# Variants of an antibody Fv against a muconolactone isomerase domain-containing protein

The starting design is an antibody Fv modelled against a largely helical face of a muconolactone isomerase domain-containing protein.

Target: MTRSNPTMLYLLDFQVEYGPDMTQKDLFSVWSKEAEAALNAKKAGVVVDLWKCVGERRVIAIVNVESPDILDQILFSLPIMKAMGQYVNVKVTSLRRYEDFANDVNQWLT

Starting design: VH: EVQLVQSGAEVKKPGESLKISCKGSGYDFTDYWIGWVRQMPGKGLEWMGLIAPRPGKTEYSPSFQGQVTISADKSITTAYLQWSSLKASDTAMYYCARGDFLHPFRYDSWGQGTLVTVSS VL: DIVMTQTPLSSPVTLGQPASISCRSSQSFDGPDADLHFSWLQQRPGQPPRLLIYEISKRFSGVPDRFSGSGAGTDFTLKISRVEAEDVGVYYCMQSLQPPATFGGGTKVEIK

Predicted starting complex, target first:
Amino acid sequence: MTRSNPTMLYLLDFQVEYGPDMTQKDLFSVWSKEAEAALNAKKAGVVVDLWKCVGERRVIAIVNVESPDILDQILFSLPIMKAMGQYVNVKVTSLRRYEDFANDVNQWLT
Amino acid sequence: EVQLVQSGAEVKKPGESLKISCKGSGYDFTDYWIGWVRQMPGKGLEWMGLIAPRPGKTEYSPSFQGQVTISADKSITTAYLQWSSLKASDTAMYYCARGDFLHPFRYDSWGQGTLVTVSS
Amino acid sequence: DIVMTQTPLSSPVTLGQPASISCRSSQSFDGPDADLHFSWLQQRPGQPPRLLIYEISKRFSGVPDRFSGSGAGTDFTLKISRVEAEDVGVYYCMQSLQPPATFGGGTKVEIK
């Protein structure tokens, strides 16, 4: 048992496109606020870690939240999703810790 | 509903220790920062510090670094402010406030306050 | 530490008339995310503070539209278009641009 009940892990894969008539300066103004919020979420432990994909408008994040309902609330709250959400695609993948899966395998064999 | 409920008023003597509490309810406690704010009698607000309950990570105002300890117990959704040796100048109202994990200084909910009186 | 200087210290206002509160920062709020770091709080008599305005100009949930915030650089303003009895209290600006977070000294709004 972990220290906290909400140990649901998700891989988030954000693909960011330009909106209509949006310049790079416009996009980076929005993204600057998003980046600060995301780094605050990392300090808070909600985001385990995140990476900007080199050469792409794409961010990969691992998050630890209580439920998919909470995850959606968080996604709706993100500055980039509020400002330009229809131009941001998010792929969500539910994860398990590998140690837990390894334990399941061992239990199954006994 | 979101609530931050603080422990009751305290009357202490200089040199005594004290730990006051702030219990959060109606939300996921570990998704929010908890900040502490002092208001001396008849004075304005002073930011003391904050904690991220998941990792237990704290940040302090330099004016309060080493003077108080901020902590949290996730299992009972409670944050704490603690003095090892109170001074008369610690007499004040102390508030806790929560900031969401994206915006740690957007204090969107506040406790009712804990009055601490330190007198000889 | 960033010093936030509020004026006036006291603002007696006739009911239904506007009020304007100023906050000046010792450091300029520059950059595209600087507005994230400026807020206004309201403290009614005998109550804890409450969030009024965040990001310079955004009203928090449940805050009436007679409250508005504006500003840039070092100068910020909170306006109440028509003061009501429930608006009595002390208003504080707050910065989180640089640690430690600091508040203005407060402006008391009262009915004359």
């Amino acid at each position: 048992m972990t220290r906290s009940n909400p140990t649901m892990l998700y891989l988030l894969d954000f693909q960011v496109e330009y909106g209509p008539d949006m310049t790079q300066k416009d996009l980076f103004s929005v993204w600057s606020k998003e980046a600060e919020a995301a780094l605050n979420a990392k300090k808070a432990g909600v985001v385990v870690d995140l990476w900007k994909c080199v050469g792409e408008r794409r961010v990969i994040a691992i998050v630890n939240v209580e439920s998919p309902d909470i995850l959606d609330q968080i996604l709706f709250s993100l500055p980039i999703m509020k400002a330009m959400g229809q131009y941001v695609n998010v792929k969500v993948t539910s994860l398990r810790r590998y140690e837990d899966f390894a334990n399941d395998v061992n239990q199954w064999l006994t | 509903e979101v609530q931050l409920v603080q422990s009751g008023a305290e009357v202490k003597k200089p040199g005594e220790s004290l730990k006051i509490s702030c219990k959060g309810s109606g939300y996921d406690f570990t998704d929010y920062w908890i900040g502490w704010v002092r208001q001396m009698p008849g004075k304005g607000l002073e930011w003391m510090g904050l904690i991220a309950p998941r990792p237990g990570k704290t940040e302090y105002s330099p004016s309060f670094q080493g003077q108080v300890t901020i902590s949290a117990d996730k299992s009972i959704t409670t944050a704490y402010l603690q003095w090892s040796s109170l001074k008369a100048s610690d007499t004040a109202m102390y508030y806790c406030a929560r900031g969401d994990f994206l915006h740690p200084f957007r204090y969107d909910s506040w406790g009712q306050g804990t009055l601490v009186t330190v007198s000889s | 530490d960033i010093v936030m200087t509020q004026t006036p210290l006291s603002s007696p206002v006739t009911l239904g008339q506007p009020a304007s509160i100023s906050c000046r920062s010792s450091q300029s709020f520059d950059g595209p995310d600087a507005d994230l770091h400026f807020s206004w709080l309201q403290q009614r008599p005998g109550q804890p503070p409450r969030l009024l305005i965040y990001e310079i100009s955004k009203r928090f949930s449940g805050v009436p539209d007679r409250f508005s915030g504006s500003g840039a650089g070092t100068d910020f303003t909170l306006k109440i278009s028509r003061v009501e009895a429930e608006d009595v209290g002390v208003y504080y600006c707050m910065q989180s641009l640089q640690p430690p977070a600091t508040f203005g000294g407060g402006t008391k709004v009262e009915i004359k």

Every structure, and every gain, loss or tie in affinity, is computed rather than measured. Numbering is sequential along each chain, with no antibody scheme applied.

In CDR-H3, heavy-chain F101 and L102 cover a mostly nonpolar patch formed by target A37, A41, V46, I74, S77 and L78. Heavy-chain W33, A52 and P55 gather around target A44, while light-chain CDR-L1 lies along the target helix from S29 to E36. This design is the first running best.

## Heavy-chain A52Q

Heavy-chain A52, in CDR-H2, rests against target A44. With glutamine here, predicted affinity is far lower than for the running best. The mutant has no reliable pose, so its contacts are unknown, but the longer side chain may simply lack room.

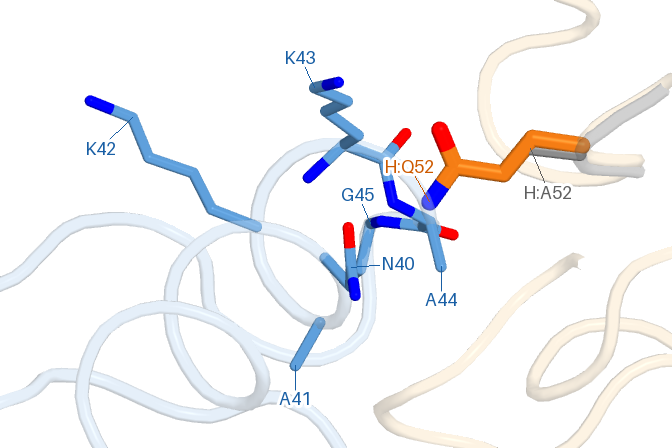
Heavy-chain A52Q laid onto the earlier pose near target N40 to G45, with the old side chain gray, the new one orange and target residues blue. Only one of the repeated predictions is pictured each time, with dashes for its possible hydrogen bonds; a bond that most other predictions lack is treated as absent in the text.

## Heavy-chain T30M

Methionine replaces heavy-chain T30, a CDR-H1 residue that only grazes target A44 and V46. The mutant is predicted to bind much more weakly. It cannot be placed with confidence, and the sparse original contacts do not explain the loss.

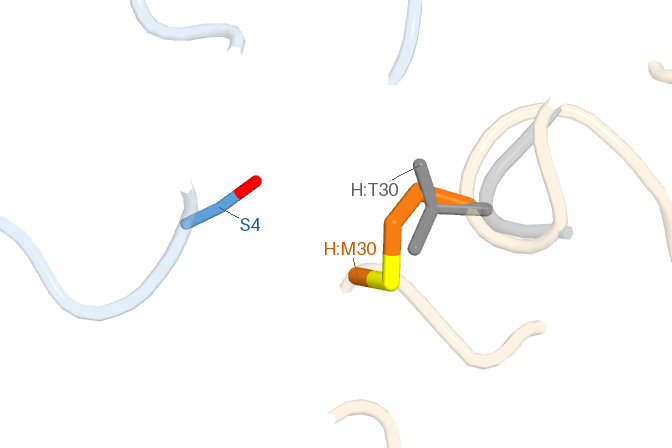
Heavy-chain T30M laid onto the earlier pose, with target S4.

## Light-chain P32Q

Light-chain P32 lies against target S29 and S32. Changing it to glutamine is computed to be strongly unfavorable. No dependable pose emerges, possibly because proline's rigid ring helps hold CDR-L1 in shape against the helix.

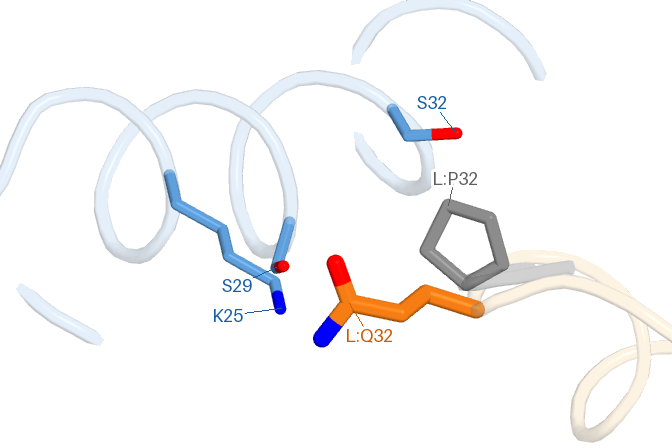
Light-chain P32Q overlaid on the earlier pose, with target K25, S29 and S32.

## Heavy-chain W33N

Heavy-chain W33, which covers target K43 and A44, becomes asparagine. Predicted affinity is much lower, and the binding geometry is uncertain. A small polar amide probably cannot replace the broad surface that tryptophan offers to alanine and to the lysine's hydrocarbon stem.

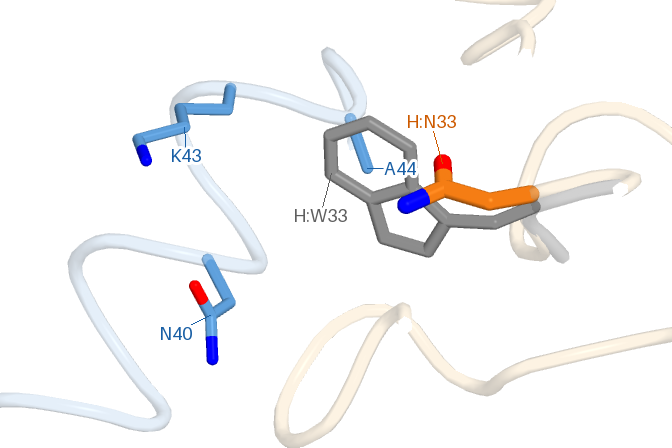
Heavy-chain W33N on the earlier pose, with target N40, K43 and A44.

## Light-chain H37K

Lysine takes the place of light-chain H37, which hydrogen-bonds to target E36. This mutant is predicted to bind far more weakly, with no trustworthy pose. Although lysine complements glutamate in charge, the site may depend on the shape and shorter reach of histidine.

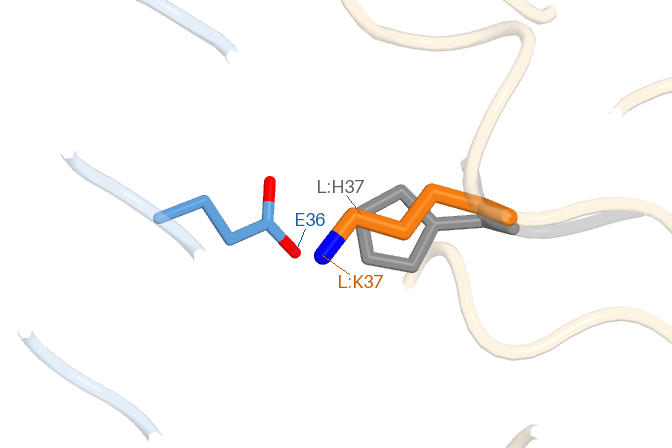
Light-chain H37K on the earlier pose, with target E36.

## Light-chain D33R

Light-chain D33 contacts target K33 and sits near the like charge of target E36. Reversing its charge with arginine is computed to be highly unfavorable. The new contacts cannot be assigned, but any relief of repulsion may be outweighed by a bulky cation next to target K33.

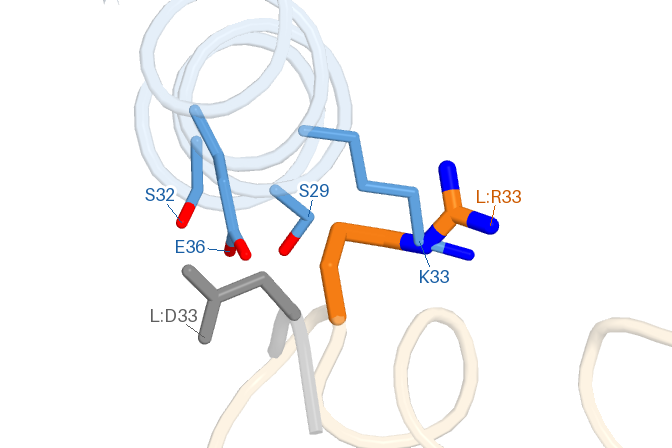
Light-chain D33R overlaid on the earlier pose, with target S29, S32, K33 and E36.

## Heavy-chain L102D

Heavy-chain L102 touches target A37, S77 and L78, and its backbone hydrogen-bonds to target N40. With aspartate, predicted affinity is far lower. The pose is unresolved, and a likely cause is the cost of stripping water from a carboxylate against a mostly nonpolar surface.

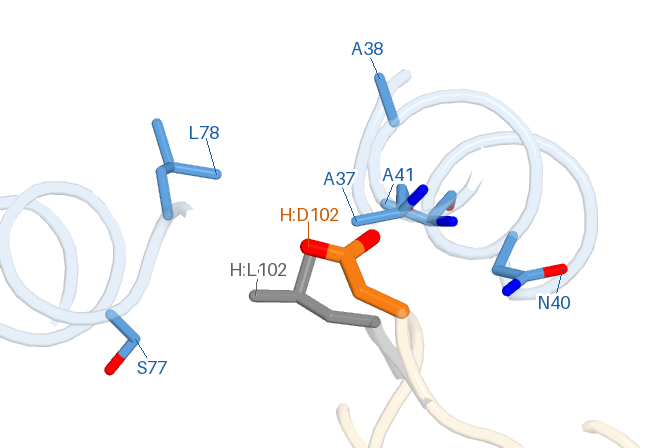
Heavy-chain L102D on the earlier pose, with target A37, N40, S77 and L78.

## Light-chain P32L

Light-chain P32, beside target S29 and S32, now becomes leucine. The mutant is predicted to bind much more weakly and lacks a reliable pose, leaving the starting design as the running best. A polar and a nonpolar replacement fare alike, which suggests that proline's compactness or backbone constraint is what matters.

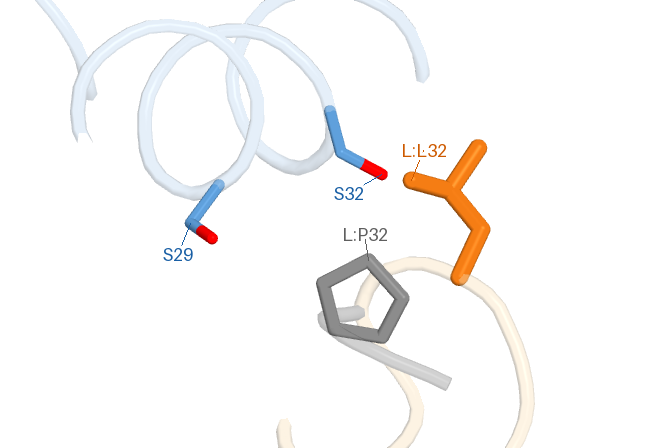
Light-chain P32L laid onto the earlier pose, with target S29 and S32.

## Heavy-chain D31Y

Tyrosine replaces heavy-chain D31, which makes only glancing contact with target V46 and I70. Predicted affinity is far higher, and this mutant becomes the running best.

The tyrosine lies against target V46, V65, E66 and I70 and hydrogen-bonds to E66. Elsewhere, heavy-chain E59 gains a salt bridge with target K43. The ring probably covers nonpolar surface that aspartate leaves unused, and removing a negative charge near target E66 may also help.

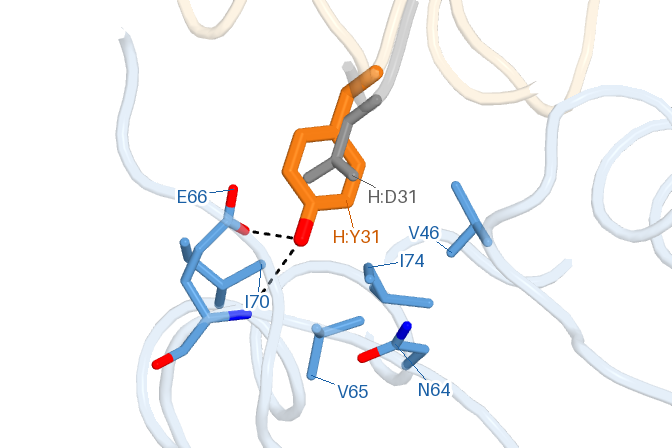
Heavy-chain D31Y with target V46, V65, E66 and I70.

## Heavy-chain R54E

Heavy-chain R54 contacts target G45 and V46 and hydrogen-bonds to the backbone of target N64. Glutamate here is computed to be unfavorable relative to the running best, and is not kept.

The new residue instead meets target T2, R3 and S4, hydrogen-bonding to the last two, while heavy-chain K57 gains contact with target K43. Bonds to a possibly mobile chain end may be worth less than the original bond to the N64 backbone.

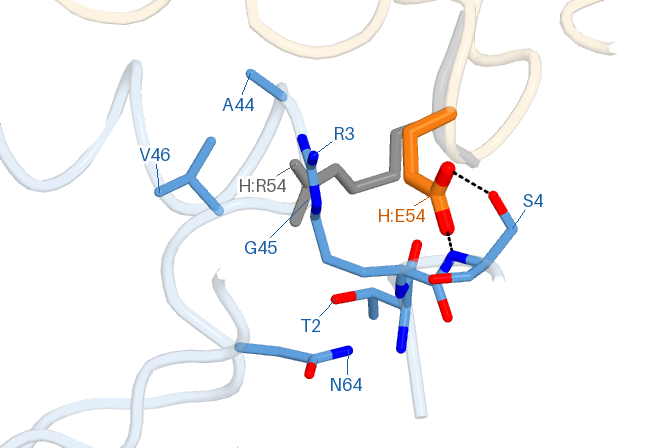
Heavy-chain R54E with target T2, R3, S4, G45, V46 and N64.

## Heavy-chain L102Y

In the running best, heavy-chain L102 touches target A37 and S77, with its backbone bonded to target N40. Substituting tyrosine leaves predicted affinity about the same, so leucine stays.

Tyrosine keeps those contacts, adds target A41 and L78, and hydrogen-bonds to the backbone of target I74. The salt bridge from heavy-chain E59 to target K43 is lost, so gains and losses may cancel. The site appears to accept a larger uncharged side chain without rewarding it.

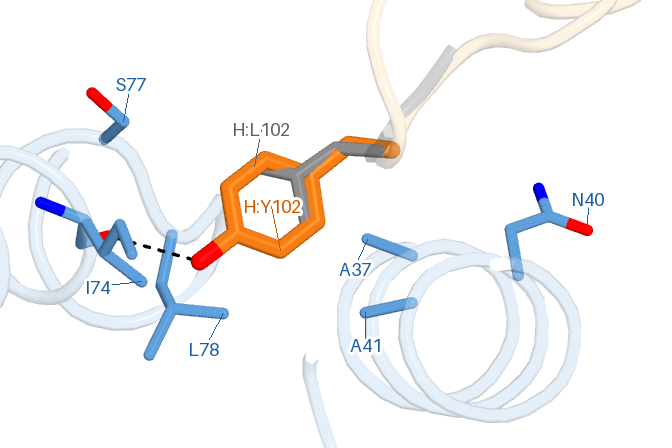
Heavy-chain L102Y with target A37, N40, A41, I74, S77 and L78.

## Heavy-chain F101L

Heavy-chain F101 sits on target A41, V46 and I74 and shares a backbone-to-backbone hydrogen bond with A41. The leucine mutant is predicted to bind more tightly, and the mutation joins heavy-chain D31Y in the running best.

Leucine touches the same residues without that hydrogen bond. New contacts form between heavy-chain Y31 and target I74, heavy-chain W33 and target N40, and heavy-chain P55 and target G45. The smaller side chain may let neighboring loops settle closer.

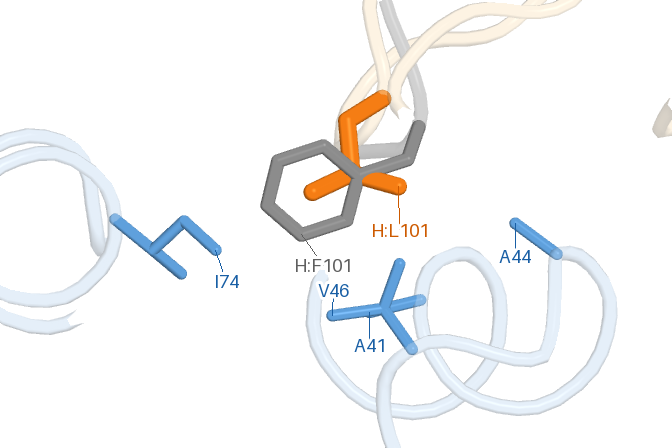
Heavy-chain F101L with target A41, A44, V46 and I74.

## Heavy-chain L101Y

Heavy-chain L101, against target A41, V46 and I74, becomes tyrosine. The mutation is computed to be strongly unfavorable, and leucine is retained.

Tyrosine keeps these partners and restores the backbone bond to target A41, but the contacts just gained by heavy-chain Y31, W33 and P55 disappear. An aromatic ring seems to hold those loops away, and a hydroxyl in nonpolar surroundings may add a further cost.

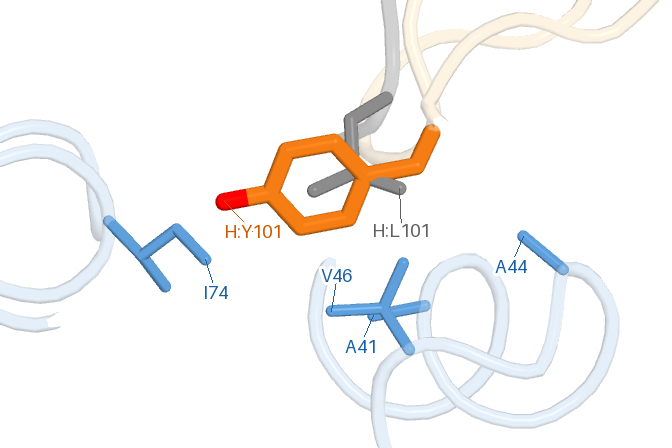
Heavy-chain L101Y with target A41, A44, V46 and I74.

## Heavy-chain R54H

Histidine replaces heavy-chain R54, which now touches target G45 and still bonds to the backbone of target N64. Predicted affinity is far lower than for the running best, so arginine stays.

Histidine merely brushes target A44 and G45. Heavy-chain Y31 also loses target I74, and heavy-chain P55 loses target G45. Like glutamate, histidine fails to keep the N64 bond, suggesting a need for a long hydrogen-bond donor.

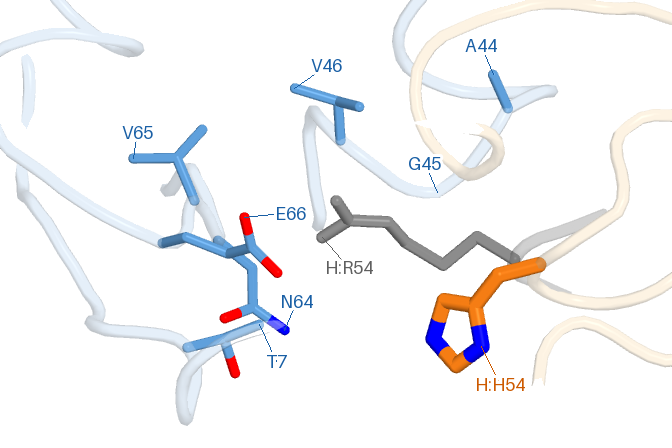
Heavy-chain R54H with target A44, G45, V46 and N64.

## Heavy-chain D31Y+F101L

The best design of the series carries heavy-chain D31Y+F101L with an unchanged light chain. Its predicted affinity is far higher than that of the starting design, and its interface is modelled with confidence.

Final design: VH: EVQLVQSGAEVKKPGESLKISCKGSGYDFTYYWIGWVRQMPGKGLEWMGLIAPRPGKTEYSPSFQGQVTISADKSITTAYLQWSSLKASDTAMYYCARGDLLHPFRYDSWGQGTLVTVSS VL: DIVMTQTPLSSPVTLGQPASISCRSSQSFDGPDADLHFSWLQQRPGQPPRLLIYEISKRFSGVPDRFSGSGAGTDFTLKISRVEAEDVGVYYCMQSLQPPATFGGGTKVEIK

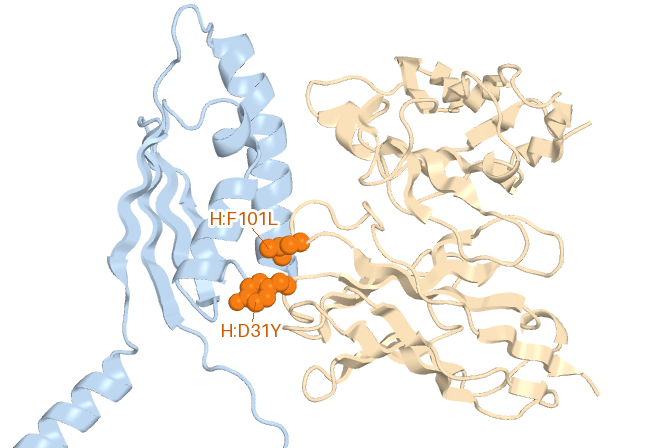
The whole final complex, with the target pale blue, the binder pale orange and the side chains of heavy-chain D31Y+F101L as orange spheres.

## What this target wants from a binder

The predictions favor well-fitted cover of the nonpolar surface around target A41, V46, I70 and I74. Tyrosine suits heavy-chain position 31, where it can also hydrogen-bond to target E66. At heavy-chain position 101, leucine is preferred to either aromatic residue tried, while position 102 accepts leucine or tyrosine.

Around target A44, the predictions favor a small heavy-chain A52, a broad W33 and the original T30, with heavy-chain R54 reaching the target N64 backbone. Along the target helix from S29 to E36, they favor keeping light-chain P32, D33 and H37, although few alternatives are sampled.

The changes to avoid are a negative charge on the nonpolar patch, extra bulk where the fit looks close, loss of light-chain P32, and charge swaps justified by one neighbor alone. Extra hydrogen bonds are no guarantee of higher predicted affinity, so each side chain is best judged together with its effect on the surrounding loops.